# Shaping a nanobody against a DUF1905 protein

The target is a DUF1905 domain-containing protein from the Terrabacteria group.

Target sequence: MDLEFSGEVWFWKGPAPWHFITVPDEQCGQLEAASAVVSYGWGMIPVAARIGDTEWTTSLWPKDGRYIVPVKAWVRKAEEVDVGDTVTVRLGVNA

Starting nanobody, numbered sequentially along its chain: QVQLVESGGGLVQAGGSLRLSCAASGSISSLNIMGWYRQAPGKQRELVAAILGGDLTGYADSVKGRFTISRDNAKNTVYLQMNSLKPGDTAVYYCNLEEDTDYGTYDYWGQGTQVTVSS

Here is the predicted structure of the unmutated complex.
């Protein structure tokens, strides 16, 4: 299953700061519908992610009724992406 | 250089519980995720649970509701409380620390601890 969406990069200044992009509700619905079983809420989803010409692997985290995409620092550097930028994200979900 | 030491594995009957610990030492940045992966014979290593900081947690669907990940940031130690264990949970469990830097993502792995669940 392949998904594409645009989202704004945001920064979590919690105990372990990290950059994320929130998956929009429509694509969250597609991810939930494609899941085999959802028990006790959503689990993490392993994905292949792409921004621009850069691909990496990560897992989607459930947060606040949506999924969020962790964006690694080397990806942000390669694509010159900062907090507040809107980027197009492609996700590959391997069944 | 980061070093990870797992403990707490062993043999347990189905329905039982175990608590795994992983202590991280060395030069550890605040930009890290700690977690547990497992690998059964003949299968690919799979994510079990992960924690970012002390409060953002995630679980594989197969363990959600039975396993709880927690972290003591002062000790750089992550724990996995495993309840209601099933024979299908039998695997080598690996501690992982993922550091994210401007130059790349670095993964550190422990040597693994065997968990065996007998029926």
């Amino acid at each position: 299953m392949d998904l594409e969406f645009s989202g704004e990069v945001w920064f979590w200044k919690g105990p372990a700061p990290w950059h994320f992009i929130t998956v929009p509700d429509e694509q969250c619905g597609q991810l939930e519908a494609a899941s085999a079983v959802v028990s006790y809420g959503w689990g993490m989803i392993p994905v292949a992610a792409r921004i621009g010409d850069t691909e990496w692997t990560t897992s989607l985290w459930p947060k606040d009724g949506r999924y969020i995409v962790p964006v690694k620092a080397w990806v942000r550097k390669a694509e010159e992406v900062d907090v507040g930028d809107t980027v197009t994200v492609r996700l590959g979900v391997n069944a | 250089q980061v070093q990870l030491v797992e403990s707490g594995g062993g043999l347990v009957q189905a329905g039982g519980s175990l608590r795994l610990s992983c202590a991280a030492s060395g030069s550890i940045s605040s930009l890290n995720i700690m977690g547990w992966y497992r690998q059964a014979p003949g299968k690919q290593r799979e994510l079990v649970a992960a924690i970012l900081g002390g409060d953002l947690t995630g679980y594989a669907d197969s363990v959600k509701g039975r396993f709880t990940i927690s972290r003591d940031n002062a000790k750089n130690t992550v724990y996995l409380q495993m309840n209601s264990l099933k024979p299908g949970d039998t695997a080598v469990y690996y501690c992982n620390l993922e550091e994210d830097t401007d130059y790349g993502t670095y993964d550190y792995w422990g040597q693994g601890t065997q968990v065996t669940v007998s029926s």

Every structure and change in binding here is a computed prediction, not a measurement.

## CDR3 and the other binding loops

Step 1. Binder L31, in CDR1, rests against target P17, and T105, in CDR3, hydrogen-bonds to target W74. Imagine a version carrying L31T+T105E. How would its affinity compare with the starting design, our first reference?

Result: Higher predicted affinity, so this becomes the reference. T31 lies against target W18, E105 contacts target W74 and forms a salt bridge with K72, and binder D100 gains one with target R76. Charge pairing plausibly helps, though neither edit is tested alone.

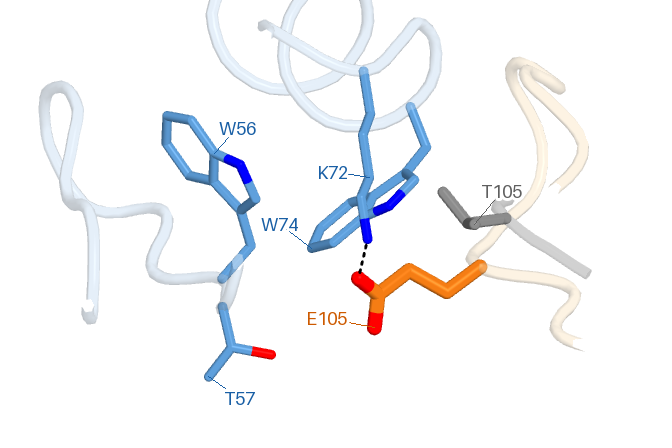
T105E near target K72 and W74, with the old side chain gray, the new one orange and target residues blue. Only one of the repeated predictions is pictured each time, with dashes for its possible hydrogen bonds; the text follows the consensus of the predictions, so the two can differ.

Step 2. In CDR3, binder E98 forms a salt bridge with target K72. Following E98M, how does binding compare?

Result: It is predicted to bind far worse. The binder can no longer be placed reliably, probably because neutral methionine cannot pair with the lysine's charge.

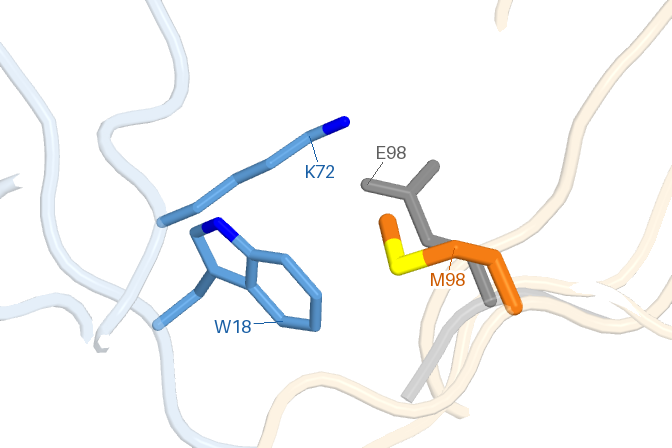
E98M beside target W18 and K72.

Step 3. Binder T57, in CDR2, grazes target W61, while T101, in CDR3, shares a backbone hydrogen bond with target W74. Is T57W+T101I an upgrade?

Result: No, a predicted downgrade, with an uncertain binding position. Both replacements are larger and more hydrophobic, and either could disturb its loop.

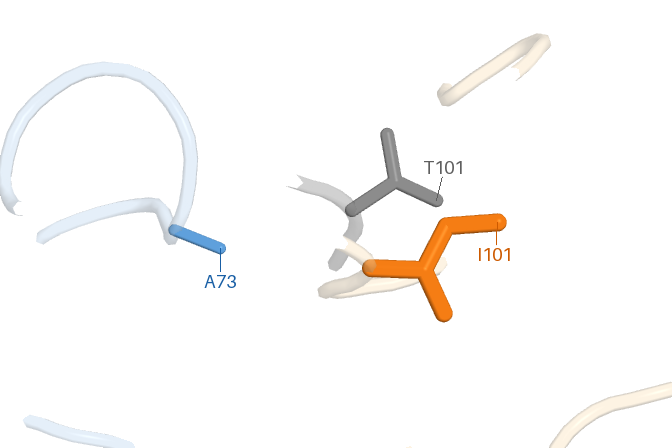
T101I beside target A73.

Step 4. Binder E98 still pairs with target K72. Could shortening it with E98D weaken the interaction?

Result: Unlikely; the prediction is stronger binding, and D98 is kept. The salt bridge survives and binder D102 gains another with target K77, although binder L56 and E105 lose packing against target F20 and K72, respectively. The shorter acid may draw CDR3 into a better position.

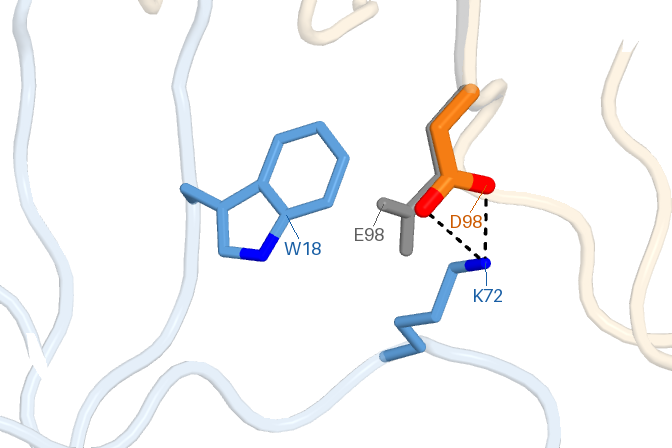
E98D beside target W18 and K72.

## CDR2 and the aromatic patch

Step 5. In CDR2, binder L56 leans on target W12 and W61, and Y59 makes a backbone hydrogen bond with target M44. How would a version with L56M+Y59L compare in affinity?

Result: Lower predicted affinity, so the reference stands. Yet M56 additionally reaches target F20, K63 and I68, and L59 keeps the backbone bond. These contacts do not explain the loss.

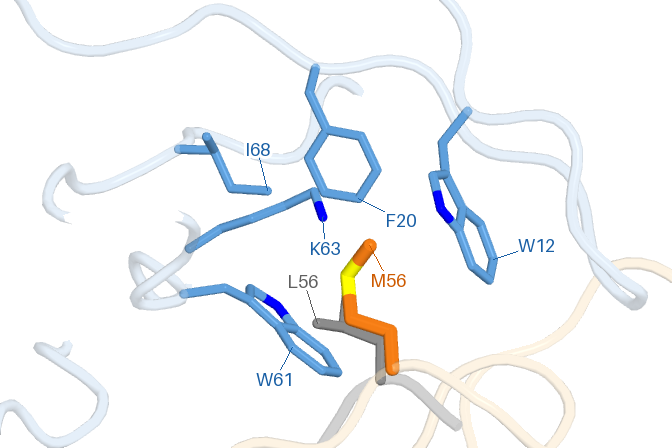
L56M among target W12, F20, W61, K63 and I68.

Step 6. Binder I51, also in CDR2, only brushes target W61, while L56 sits against target W12 and W61. Following I51S+L56M, how does the binder fare?

Result: It is predicted to bind better, and both edits carry forward. S51 remains marginal, and M56 spreads as before. Binder L52 gains contact with target W61 and a backbone bond to A16, while binder D55 pairs with target K63. Since M56 also appears in the weaker step 5, its reach alone is insufficient; serine may let the loop settle differently.

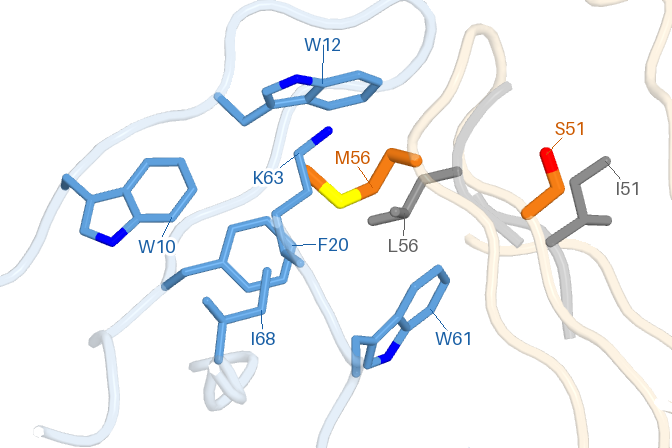
I51S+L56M with target W10, W12, F20, W61, K63 and I68.

Step 7. Binder L52 nestles among target W12, A16, W18, F20 and W61, with its backbone bonded to A16. Is L52N an upgrade?

Result: No, a large predicted downgrade, and no dependable pose emerges. Asparagine is similar in size, but its polar amide probably suits this aromatic pocket poorly.

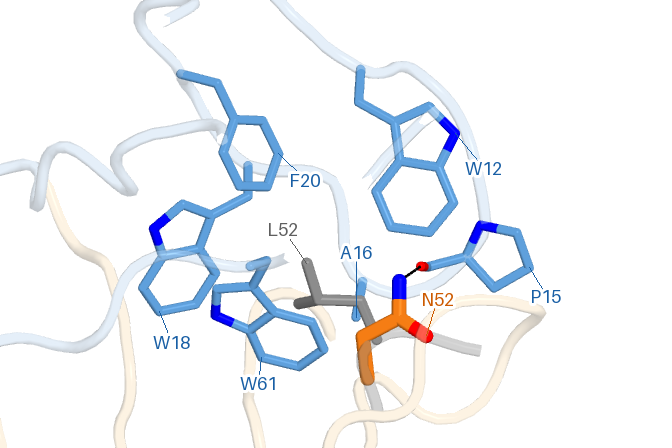
L52N among target W12, P15, A16, W18, F20 and W61.

Step 8. Binder G58, in CDR2, makes only faint contact with target M44 and W61. Could G58I weaken the interaction?

Result: Yes, the predicted weakening is severe, and the binder's placement becomes uncertain. Glycine may be what lets this strand approach so closely, leaving no room for a branched side chain.

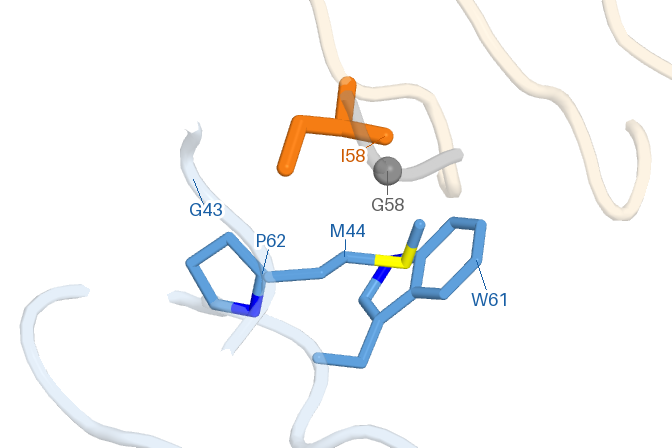
G58I near target G43, M44, W61 and P62.

## Around target W18 and M44

Step 9. Binder Y59 bonds to the backbone of target M44. In CDR3, D100 touches target W18, K72 and A73, hydrogen-bonds to the A73 backbone and pairs with R76. What affinity would you expect from Y59L+D100P?

Result: Far lower predicted affinity, with no reliable pose. Proline removes the charge and constrains the backbone, making it the likelier cause, though this pair cannot establish that.

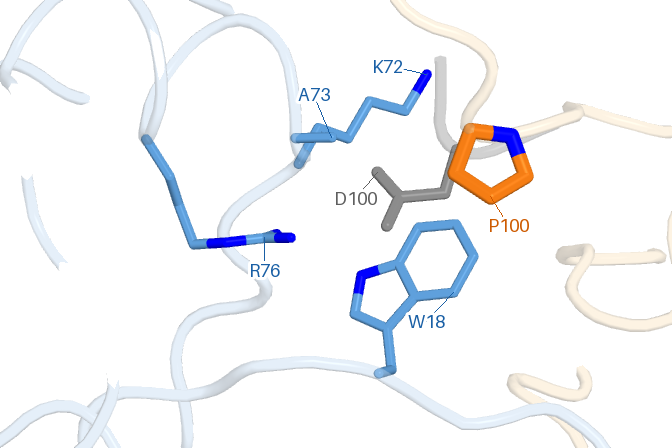
D100P laid onto the earlier design's pose, near target W18, K72, A73 and R76.

Step 10. Binder I33, in CDR1, presses against target W18 and W61. Following I33L, how does binding compare?

Result: It is predicted to bind far worse. L33 touches both tryptophans, but binder L52 loses its backbone bond to target A16, and binder D55 trades its salt bridge with target K63 for contact with W12. Moving the side chain's branch point seems to displace neighbouring CDR2.

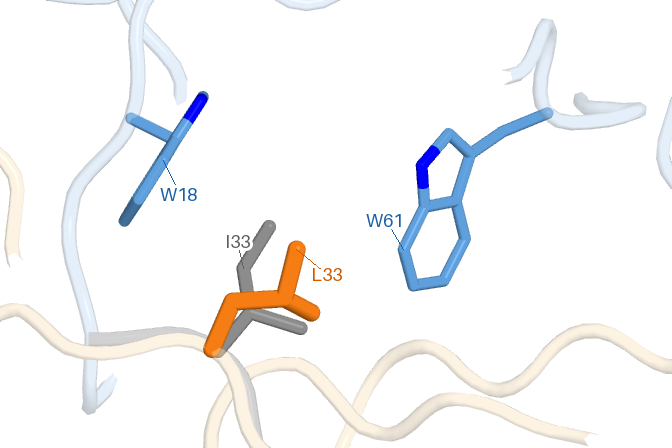
I33L against target W18 and W61.

Step 11. Binder D100 still touches target W18 and K72 and makes polar bonds to A73 and R76. Is D100I an upgrade?

Result: No, a steep predicted downgrade, without a trustworthy pose. Isoleucine offers hydrophobic surface but cannot replace the carboxylate's bonds. Losing that acid would also account for step 9.

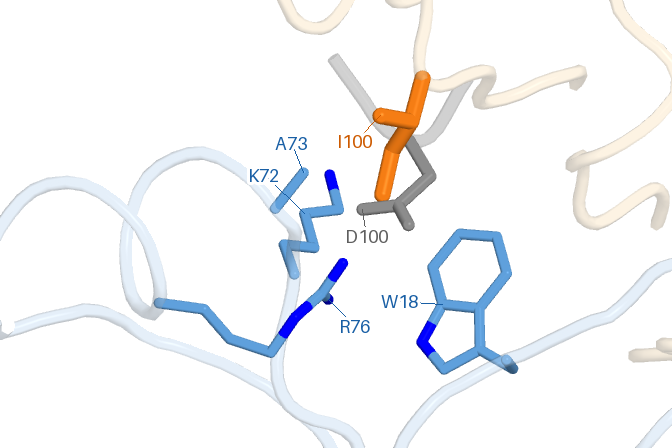
D100I laid onto the earlier design's pose, near target W18, K72, A73 and R76.

Step 12. Binder G53, in CDR2, skims target W12 and P15, and E99, in CDR3, skims target W18 and K72. Could G53R+E99S weaken the interaction?

Result: Yes, it likely weakens it greatly. R53 only grazes target P15, A16 and W18, and S99 has no lasting contact. Binder L52, D55 and D100 lose their bonds to target A16, K63 and R76, respectively. Either added bulk or a more positive charge could be responsible.

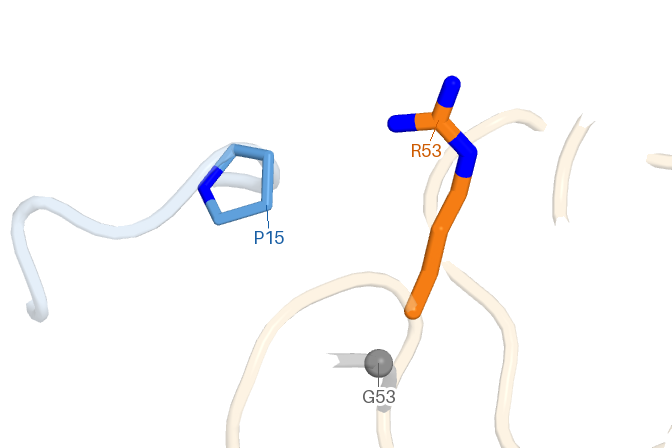
G53R near target P15, with the old binder laid onto the new pose.

Step 13. Binder Y59 retains its backbone hydrogen bond with target M44. Imagine Y59L as the only edit. How would affinity compare?

Result: Higher predicted affinity, and L59 joins the reference. The backbone bond persists, so the contacts leave the gain unexplained. L59 and M56 fared worse together in step 5, before I51S, which suggests that their value depends on the surrounding loop.

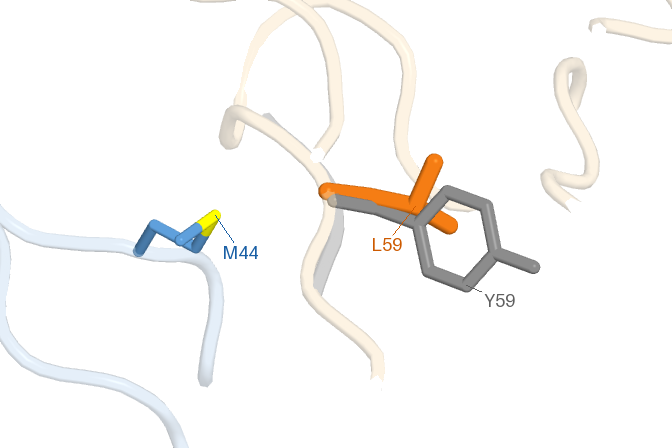
Y59L beside target M44.

## From the P15 loop to the W74 helix

Step 14. Binder L52 fills the pocket of target W12, A16, W18, F20 and W61 and bonds to the A16 backbone. Following L52I, how does the binder compare?

Result: It is predicted to bind far worse. I52 touches the same residues but loses the backbone bond. Binder D55 shifts from target K63 to W12, and framework N73 leaves target P15. Taken with step 7, this suggests the pocket needs leucine's shape as well as its hydrophobicity.

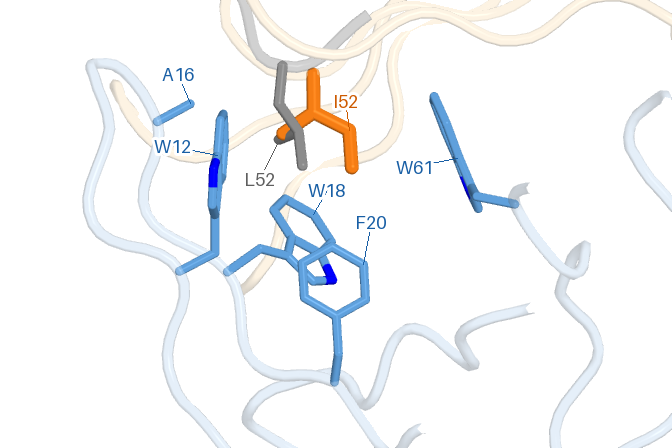
L52I among target W12, A16, W18, F20 and W61.

Step 15. Binder L59 bonds to the backbone of target M44. E105 now lies against target K72 and W74, with a salt bridge to the first and a hydrogen bond to the second. Is L59Y+E105P an upgrade?

Result: No, a predicted downgrade. Y59 keeps the backbone bond, but P105 retains only packing against target W74. In the binder's framework, K64 gains contact with target G41 while N73 loses target P15. Undoing step 13 and removing the acid may both contribute.

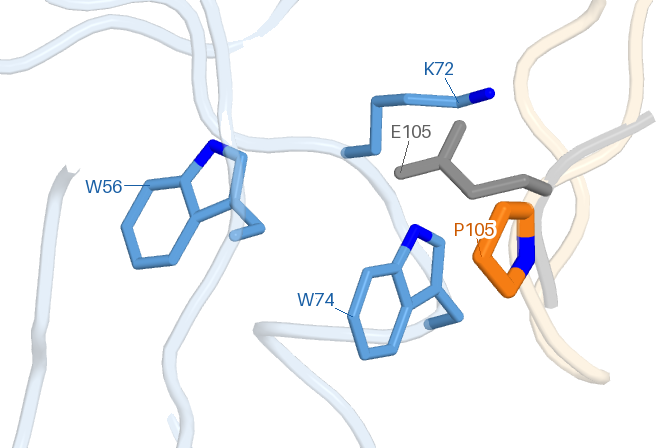
E105P near target W56, K72 and W74.

Step 16. Binder G58 lightly touches target M44 and W61, and D98 pairs with target K72. Could G58A+D98E weaken the interaction?

Result: Yes, a large loss is predicted, and the pose becomes unreliable. Earlier designs dock with E98, so suspicion falls on alanine, whose single methyl group may already be too much. The edits are not separated here, however.

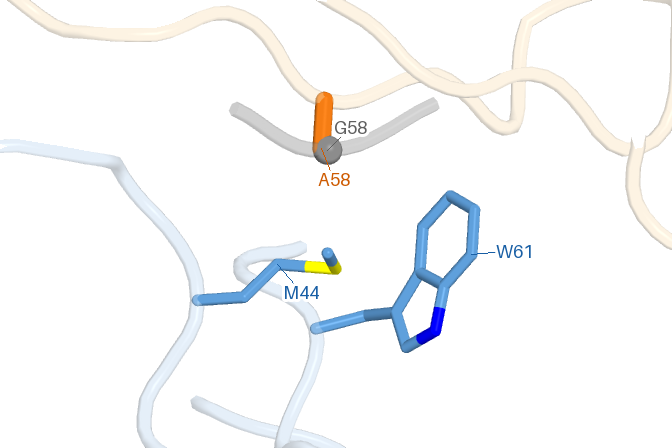
G58A beside target M44 and W61.

Step 17. In CDR1, binder S30 grazes target P15, A16 and P17, while T31 now rests on target P17. How would a version with S30R+T31S compare in affinity?

Result: Higher predicted affinity, and both edits stay. R30 hydrogen-bonds to the backbone of target P15 and lies against P17. S31 bonds to the backbone of target P17 and touches W18, and binder K64 gains contact with target G41. Together, the long and short side chains appear to suit this loop's exposed carbonyls.

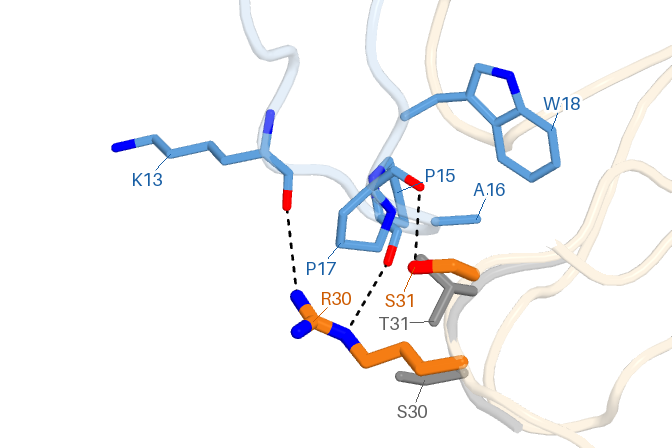
S30R+T31S beside target K13, P15, A16, P17 and W18.

## The whole interface

The best design overall comes from step 17 and carries S30R+L31S+I51S+L56M+Y59L+E98D+T105E. It is predicted to bind far better than the start, with a confidently modelled interface.

Final sequence: QVQLVESGGGLVQAGGSLRLSCAASGSISRSNIMGWYRQAPGKQRELVAASLGGDMTGLADSVKGRFTISRDNAKNTVYLQMNSLKPGDTAVYYCNLDEDTDYGEYDYWGQGTQVTVSS

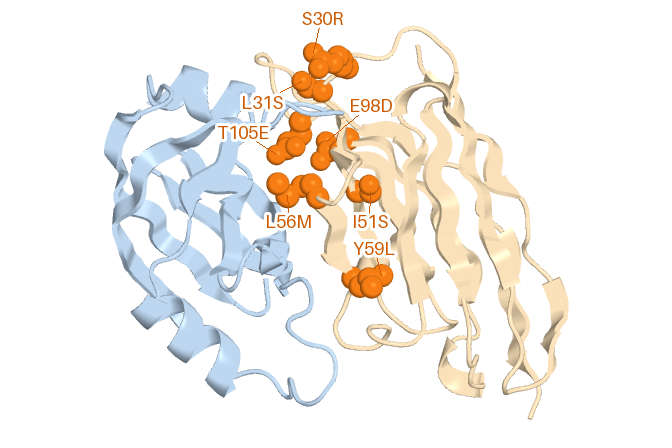
The final complex, with the target pale blue, the binder pale orange and side chains that differ from the start as orange spheres.

Against the aromatic patch of target W12, W18, F20 and W61, the predictions favor precisely shaped hydrophobic residues: binder I33 and L52, with M56 alongside in a loop carrying S51. Along target K72, R76 and K77 they favor acids, especially binder D98 and D100, supported by D102 and E105. Binder D55 similarly pairs with target K63.

At the edges, they favor hydrogen-bond donors at binder positions 30 and 31 for the target's P15 loop. Binder L59, D61 and K64 hold the backbone of the target's Y40 to M44 loop, while binder L47 and A50 cover target M44.

The predictions argue against neutral replacements for the acids at binder positions 98 and 100, a polar residue at 52, and added bulk at G58 or possibly G53. Even exchanging leucine and isoleucine at 33 or 52 is predicted to be costly.